The target is a bacterial N-acetyltransferase of the GNAT family, whose members typically transfer an acetyl group from acetyl-CoA to an amine.

Target sequence: MELRQITTGKMDFMDLLLLGDEQEDMVMKYLERGEMAALFDGEDAIALSVVTKEGENLWELKNIAVLPAFQGKGYGKQLVRFWQEKLEGKGILQVGTGETPKTMGFYMACGFQFSHRITDFFVHHYDHPIVEDGILLKDMVYFSYKL

Starting binder, a 76-residue minibinder: MSKEIRDVIEELEEILEEMKDPSEESRDELEERLGAAMWVIFKNGIDTSGLDFDGFEDMEENMRIVRNAIERLEAL

This is the structural model for those sequences.
């Protein structure tokens, strides 16, 4: 696998972006200003991540997705590690995500810690119910990592 | 003790046994299962201080954390 930072044509990755964040208008809120890194198997992108700068010492992981056939092989962790290393010493990397056992376990294993909760985020900001791993998402849980 | 906490003790015991003879393929899975277990402990309002998994790839340290977590839960 080869990691590439994507500086142009980020819209070409929309199918993969929608795996990480189901609603296109939500993706469009951060895509242009975000920094994108993707993992390639030859010329095929199989995983990606998007990070934004939210303040002078605050960064946010806005999107992370791995194609289903490539999940469970450490690629998501590889993308998180890339940002942790690239942004070392530059403050806090935070992520807001849905509360499922798999997702909570993933970020805990990447060294993130619980930060705060936004009640009913998925209820208020999406135009349809968001279901992950059979669980209806309601609150958004934020994790943080000291860079 | 709630069923959820009894289940997480059982899961931690299983994780600990697997850590004693891990396959190369199971290491990331074990770390994620441990993370999920720590999340259950945390959301139930149980003190998780000293159970920090941040950046550790050391299996011996992870096993120490699991043993401490089990002991803490059993003392409730």
């Amino acid at each position: 696998m080869e990691l590439r930072q994507i500086t142009t044509g980020k819209m070409d990755f929309m199918d993969l972006l929608l795996l990480g964040d189901e609603q296109e208008d939500m993706v469009m809120k951060y895509l242009e200003r975000g920094e994108m890194a993707a993992l390639f198997d030859g010329e095929d992108a199989i995983a990606l991540s998007v990070v934004t700068k939210e303040g002078e010492n605050l960064w946010e992981l806005k999107n992370i997705a791995v194609l289903p056939a490539f999940q469970g092989k450490g690629y998501g962790k590889q993308l998180v590690r890339f940002w942790q290393e690239k942004l070392e010493g530059k403050g806090i990397l935070q992520v807001g995500t849905g509360e499922t056992p798999k997702t909570m376990g993933f970020y805990m294993a990447c060294g993130f810690q619980f930060s705060h909760r936004i009640t009913d985020f998925f209820v208020h900001h999406y135009d349809h119910p968001i279901v992950e791993d059979g669980i209806l998402l309601k609150d958004m849980v934020y994790f943080s990592y000291k860079l | 003790m709630s069923k959820e906490i009894r289940d997480v003790i059982e899961e931690l015991e299983e994780i600990l046994e697997e850590m004693k003879d891990p396959s190369e393929e199971s290491r990331d899975e074990l770390e994620e299962r441990l993370g999920a277990a720590m999340w259950v402990i945390f959301k139930n309002g149980i003190d998780t201080s000293g159970l920090d998994f941040d950046g550790f790839e050391d299996m011996e340290e992870n096993m120490r954390i699991v043993r401490n977590a089990i002991e803490r839960l059993e003392a409730l």

The site on the target includes a helical patch with Met104, Gly105, Phe106, Met108 and Ala109, strand residues Phe114, Val141 and Phe143, and the charged Lys77, Arg81 and Glu99. The binder faces it with its second helix and the following loop. Every structure and binding outcome here is a prediction, with no measurement behind it.

Each variant edits the current lead, initially the starting binder. Edited positions always belong to the binder.

What does E31L/E71K do? Glu31, in the second helix, forms a salt bridge with target Lys77, while Glu71, in the third, has no lasting contact.

Result: The variant ranks far worse, with no reliable binding pose. Leucine cannot pair with lysine, a plausible cause, though the second edit may contribute.

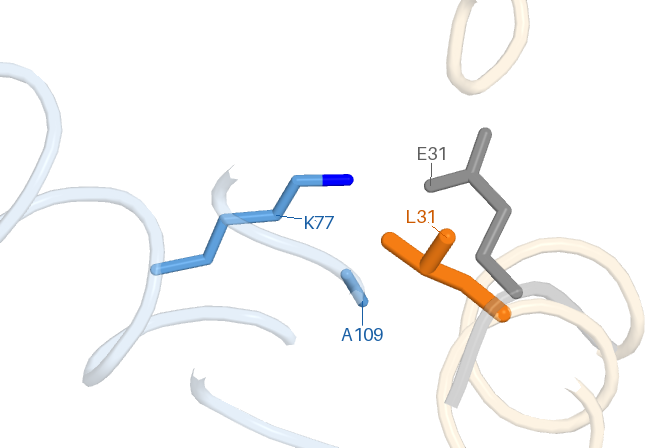
E31L, overlaid on the earlier pose near target Lys77 and Ala109, with the old side chain gray, the new one orange and target residues blue. Dashes in these pictures mark polar contacts in a single prediction; some don't hold up in repeat predictions, and the text doesn't count them.

How does D28E/D54H fare? Asp28, in the second helix, grazes target Gly74, and loop residue Asp54 grazes target Tyr145.

Result: This is a poorer predicted binder, and its placement is uncertain. Such light contacts do not explain the drop.

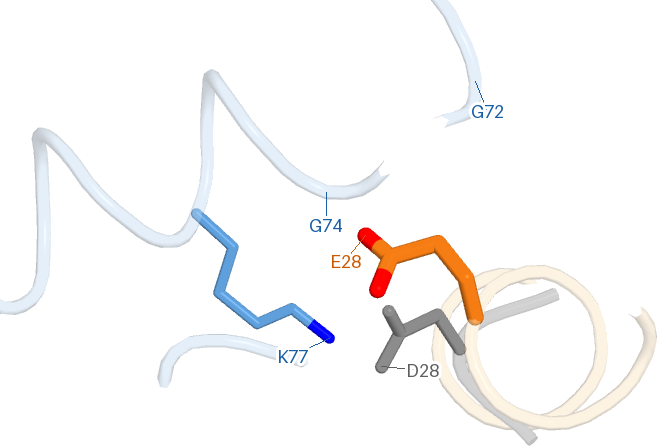
D28E beside target Gly72, Gly74 and Lys77.

What about E31T/W39F? Besides changing the partner of target Lys77, this replaces Trp39 of the second helix, which hydrogen-bonds to target Glu99 and rests against Glu99, Met104, Phe114, Val141 and Phe143.

Result: Predicted affinity is far lower, and no dependable pose emerges. Threonine has no charge and phenylalanine lacks the indole NH, so two polar links are probably lost together.

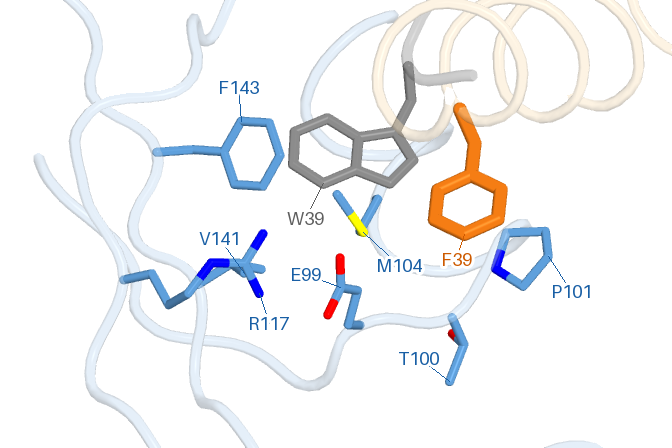
W39F among target Glu99, Met104, Val141 and Phe143.

How does D28Q/W39L compare? Asp28 only brushes target Gly74, whereas Trp39 covers the patch around target Met104 and Phe143.

Result: The pair is expected to hurt badly, leaving the docking unresolved. Leucine is smaller than tryptophan and has no side-chain hydrogen-bond donor, making it the likelier culprit.

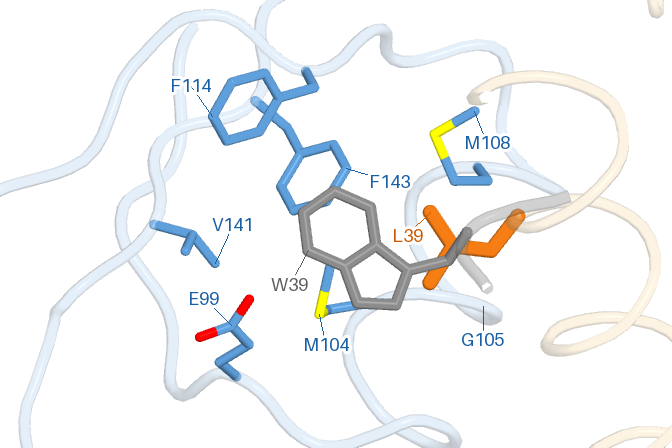
W39L facing target Glu99, Met104, Phe114 and Phe143.

What happens with E32L/F42W? Both positions lie in the second helix, Glu32 against target Phe106 and Phe42 against target Phe114.

Result: It ranks far worse and has no trustworthy pose. Tryptophan may be too bulky here, or leucine a poor substitute for glutamate; the pair cannot distinguish these.

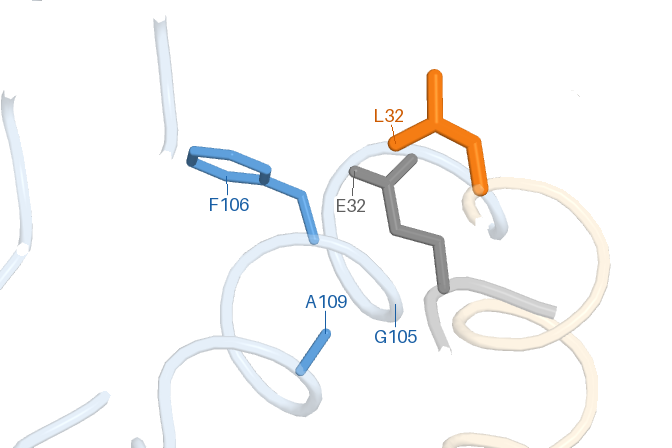
E32L next to target Gly105, Phe106 and Ala109.

Where does A36I/M38G land? In the second helix, Ala36 lightly meets target Pro101 and Gly105, and Met38 skims target Met108.

Result: A much poorer predicted binder comes out, without a settled position. Isoleucine could crowd the close approach of the helices, and glycine tends to destabilize a helix.

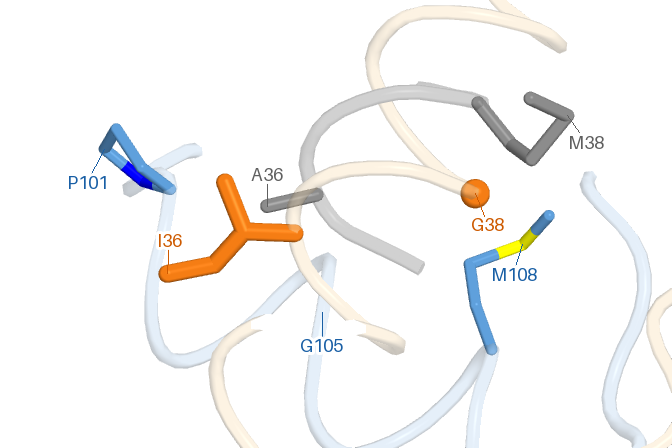
A36I and M38G with target Pro101, Gly105 and Met108.

What is the effect of K43Y/D54E? Lys43, in the second helix, has a marginal contact with target Glu99, as Asp54 does with target Tyr145.

Result: Predicted affinity falls steeply, and the pose becomes unreliable. Removing a positive charge near Glu99 may matter, even though the original contact is faint.

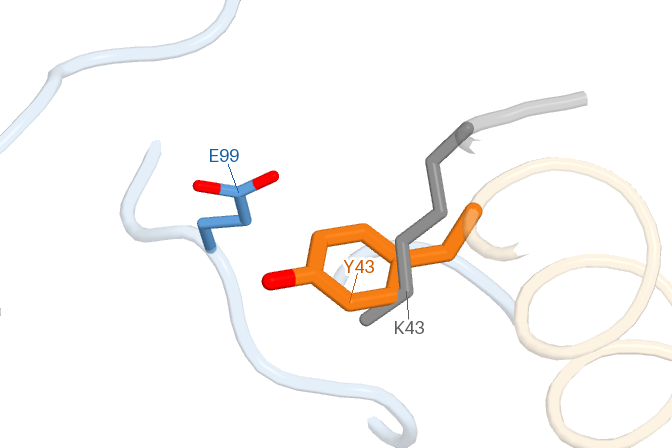
K43Y near target Glu99.

How does D28L/A36N turn out? Asp28 lies at the fringe of target Gly74, and Ala36 just reaches target Pro101 and Gly105.

Result: These edits are expected to hurt considerably, and no clear docking survives. Asparagine, like isoleucine, may need more room than position 36 offers, while leucine removes an acid near target Lys77.

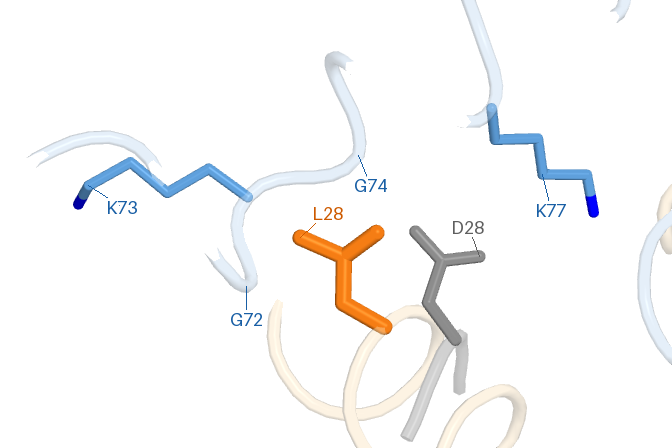
D28L alongside target Lys73, Gly74 and Lys77.

What follows from E31R/A36M? Glu31 pairs with target Lys77, and the small Ala36 sits by target Pro101 and Gly105.

Result: The variant ranks far below the current lead, with its pose in doubt. Arginine would put like charges together, and methionine again enlarges position 36.

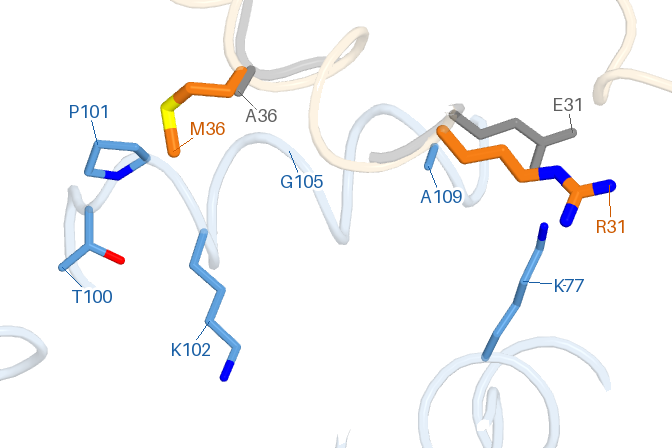
E31R and A36M, overlaid on the earlier pose near target Lys77, Pro101 and Gly105.

What does D52S/G55Y do in the loop? Asp52 grazes target Gln113, and Gly55 has no consistent partner.

Result: Predicted affinity is lower, and the binder has no assured placement. The contacts offer little explanation, although glycine allows backbone shapes that tyrosine may resist.

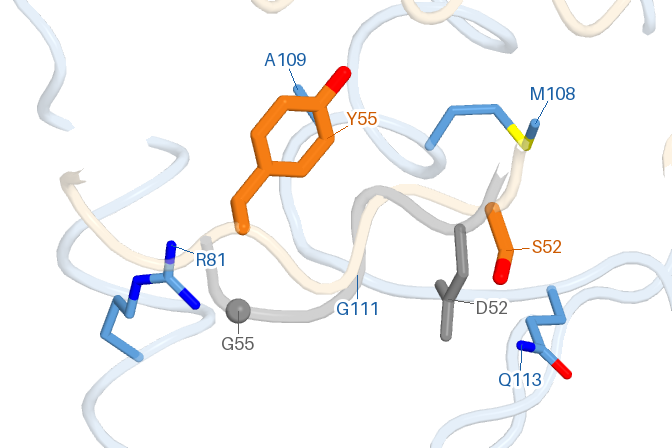
G55Y and D52S, overlaid on the earlier pose near target Arg81, Ala109 and Gln113.

How about E32R/D52S? Glu32 leans on target Phe106, while Asp52 makes only passing contact with target Gln113.

Result: This ranks far worse, again lacking a credible pose. Arginine might be unwelcome near target Lys102, but D52S has already appeared in a losing variant, so blame stays divided.

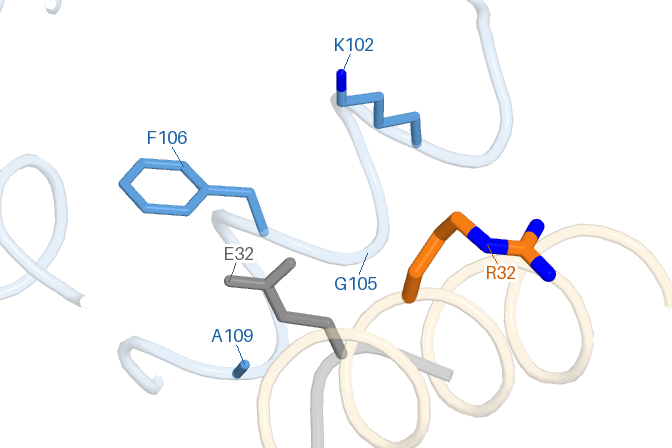
E32R near target Lys102, Gly105 and Phe106.

What comes of F42L/D52Y? Phe42 rests on target Phe114, and Asp52 lies at the edge of target Gln113.

Result: The combination is a far poorer predicted binder whose pose cannot be trusted. Tyrosine may fit the loop badly, or leucine may suit position 42 poorly; the contacts do not decide it.

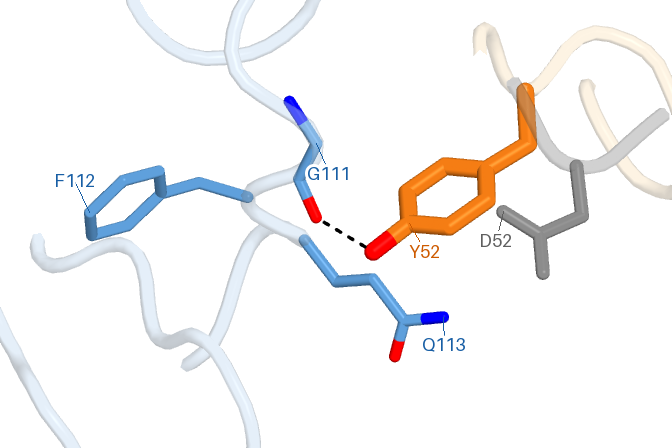
D52Y by target Gly111, Phe112 and Gln113.

How does K43Y/F53Q perform? Lys43 just reaches target Glu99, and loop residue Phe53 brushes target Met108.

Result: It is expected to hurt greatly, with no convincing complex. Both K43Y variants fare badly, consistent with a useful charge there, though glutamine also makes position 53 polar beside a nonpolar patch.

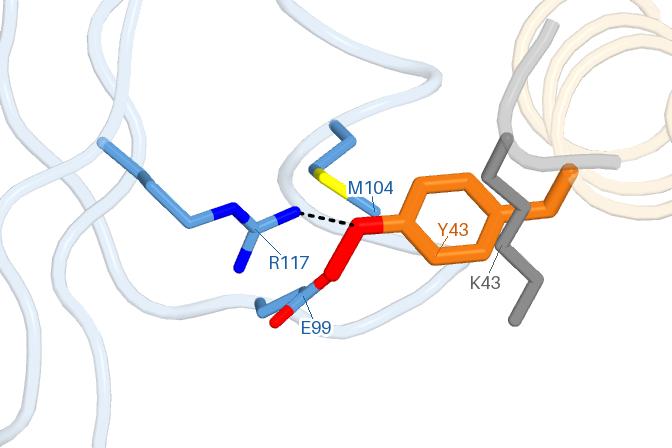
K43Y with target Glu99, Met104 and Arg117.

What does E31D/E61K bring? Glu31 holds the salt bridge to target Lys77, and Glu61, in the third helix, has no regular target contact.

Result: Predicted affinity is higher, and this becomes the current lead. Asp31 keeps the bridge, while Lys61 still has no steady partner. Elsewhere, binder Lys43 and Asp54 gain salt bridges to target Glu99 and Arg81 respectively, and the backbone of binder Gly55 hydrogen-bonds to target Lys77. The shorter acid may let the binder settle differently, but the change in overall charge could also help.

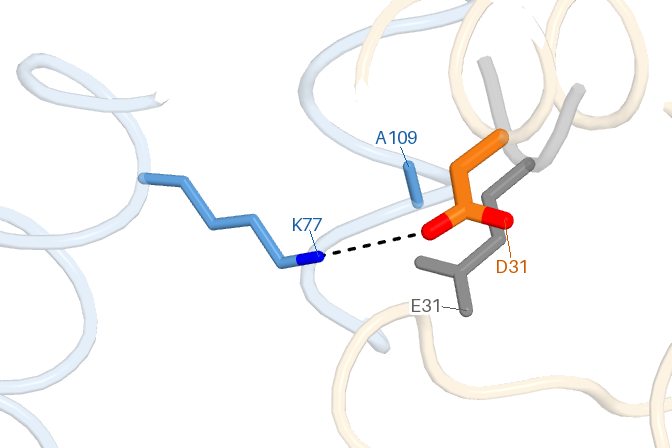
E31D beside target Lys77 and Ala109.

What happens when E32D/D54Q is added? In the current lead, Glu32 lies against target Gly105 and Phe106, and Asp54 pairs with target Arg81.

Result: The variant ranks far worse and loses its well-defined pose. Aspartate has less chain to lay against the target helix, and glutamine cannot form a salt bridge; either could contribute.

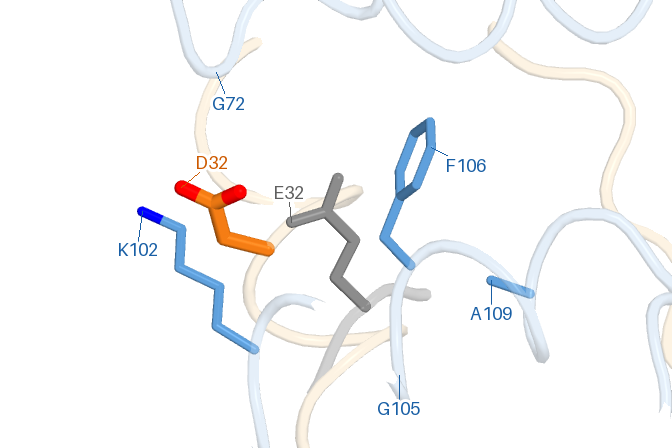
E32D near target Lys102, Gly105 and Phe106.

Where does E32I/W39F leave things? Glu32 contacts target Gly105 and Phe106, while Trp39 spans the nonpolar patch and hydrogen-bonds to target Glu99.

Result: It is a poorer predicted binder. Ile32 keeps both contacts and adds target Lys102. Phe39 still meets target Met104, Phe114 and Phe143, but loses Val141 and all contact with Glu99. That suggests an aromatic ring does only part of tryptophan's job, although isoleucine may share the cost.

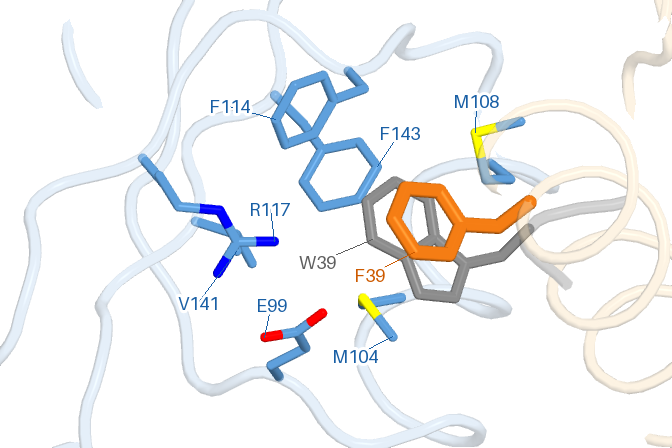
W39F amid target Glu99, Met104, Phe114, Val141 and Phe143.

What does E32A/D52S do? Glu32 covers target Gly105 and Phe106, and Asp52 only skims target Gln113.

Result: Predicted affinity is much lower, with no secure pose. Alanine probably gives up packing at position 32, though the recurring D52S clouds that reading.

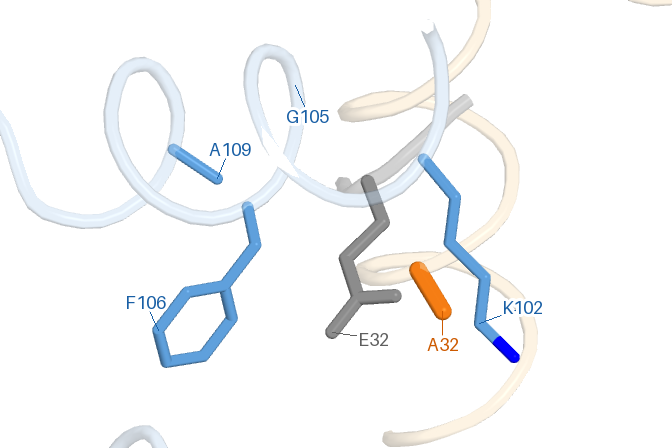
E32A opposite target Gly105, Phe106 and Ala109.

How does F53M/V66A fare? Phe53 now presses against target Met108 and Ala109, while Val66, in the third helix, makes no sustained target contact.

Result: The pair is expected to help and is carried forward. Met53 only grazes target Met108 and Gly111, and Ala66 has no steady partner. Binder Phe56 gains packing and a backbone hydrogen bond with target Ala109. Meanwhile, binder Asp54 loses its bridge to target Arg81, and binder Gly55 loses its hydrogen bonds to target Lys77 and Ala109. A flexible, still nonpolar methionine may let the loop resettle, but these mixed changes do not clearly explain the gain.

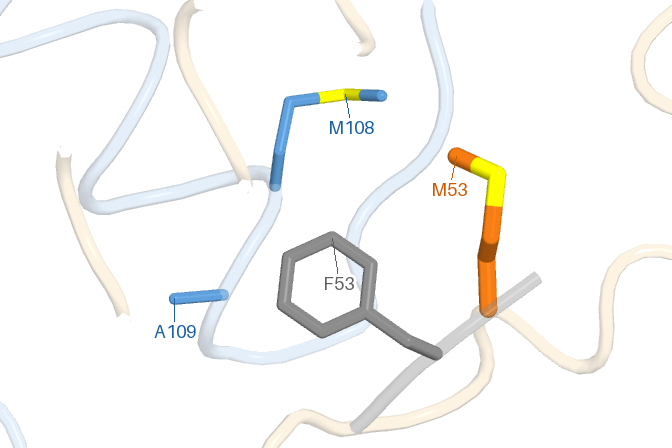
F53M next to target Met108 and Ala109.

What about F42Q/D52Q? Phe42 sits against target Phe114, and Asp52 has no persistent contact in the current lead.

Result: This ranks better and takes the lead. Gln42 only brushes target Met108 and Phe114, whereas Gln52 lies against target Gln113. Binder Met53 now rests on target Ala109, and the backbone of binder Gly55 hydrogen-bonds to target Arg81. Lost are the hydrogen bonds from binder Asp28 and Phe56 to the backbones of target Gly74 and Ala109, and the packing of binder Ala36 on target Pro101. Glutamine's reach and slim shape may suit position 52 better than serine or tyrosine, though neither edit is tested alone.

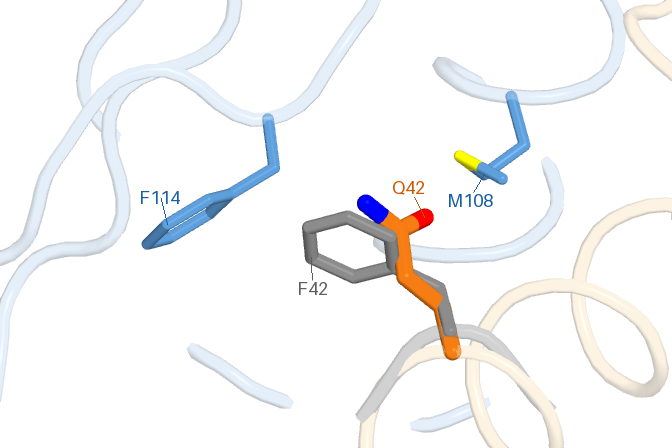
F42Q beside target Met108 and Phe114.

That variant is the best overall. Carrying E31D/F42Q/D52Q/F53M/E61K/V66A, it ranks far better than the start and has a confidently predicted interface.

Final sequence: MSKEIRDVIEELEEILEEMKDPSEESRDELDERLGAAMWVIQKNGIDTSGLQMDGFEDMEKNMRIARNAIERLEAL

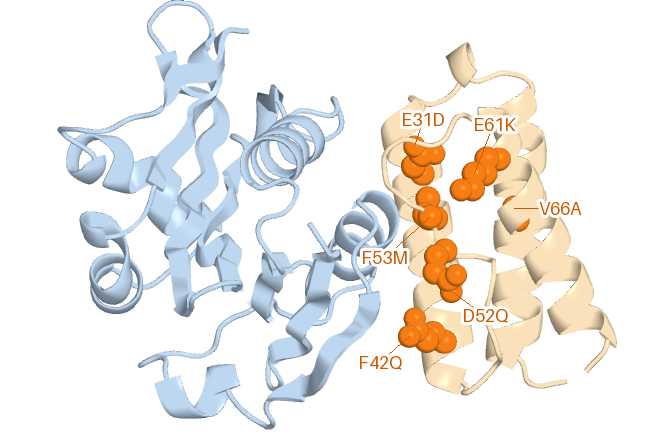
The whole final complex, with the target pale blue, the binder pale orange and side chains that differ from the start as orange spheres.

So what does this target want? The predictions favor tryptophan at binder position 39, covering target Met104, Phe114, Val141 and Phe143 while hydrogen-bonding to Glu99. They favor complementary charges around it: binder Asp28 and Asp31 both pair with target Lys77 in the final model, and binder Lys43 pairs with target Glu99. Glutamate remains the preferred residue at binder position 32, lying along target Gly105 and Phe106.

In the binder's loop, the favored arrangement has Gln52 against target Gln113, the nonpolar Met53 on target Ala109, and Gly55 making backbone hydrogen bonds to target Arg81 and Ala109. Position 42 need not be aromatic, and the bridge from binder Asp54 to target Arg81 appears dispensable.

The predictions discourage shrinking Trp39, removing the acid at 31, replacing Glu32, enlarging Ala36, or putting tyrosine at 43 or 55. Because every edit comes paired with another, these preferences are inferences, best supported where several variants agree.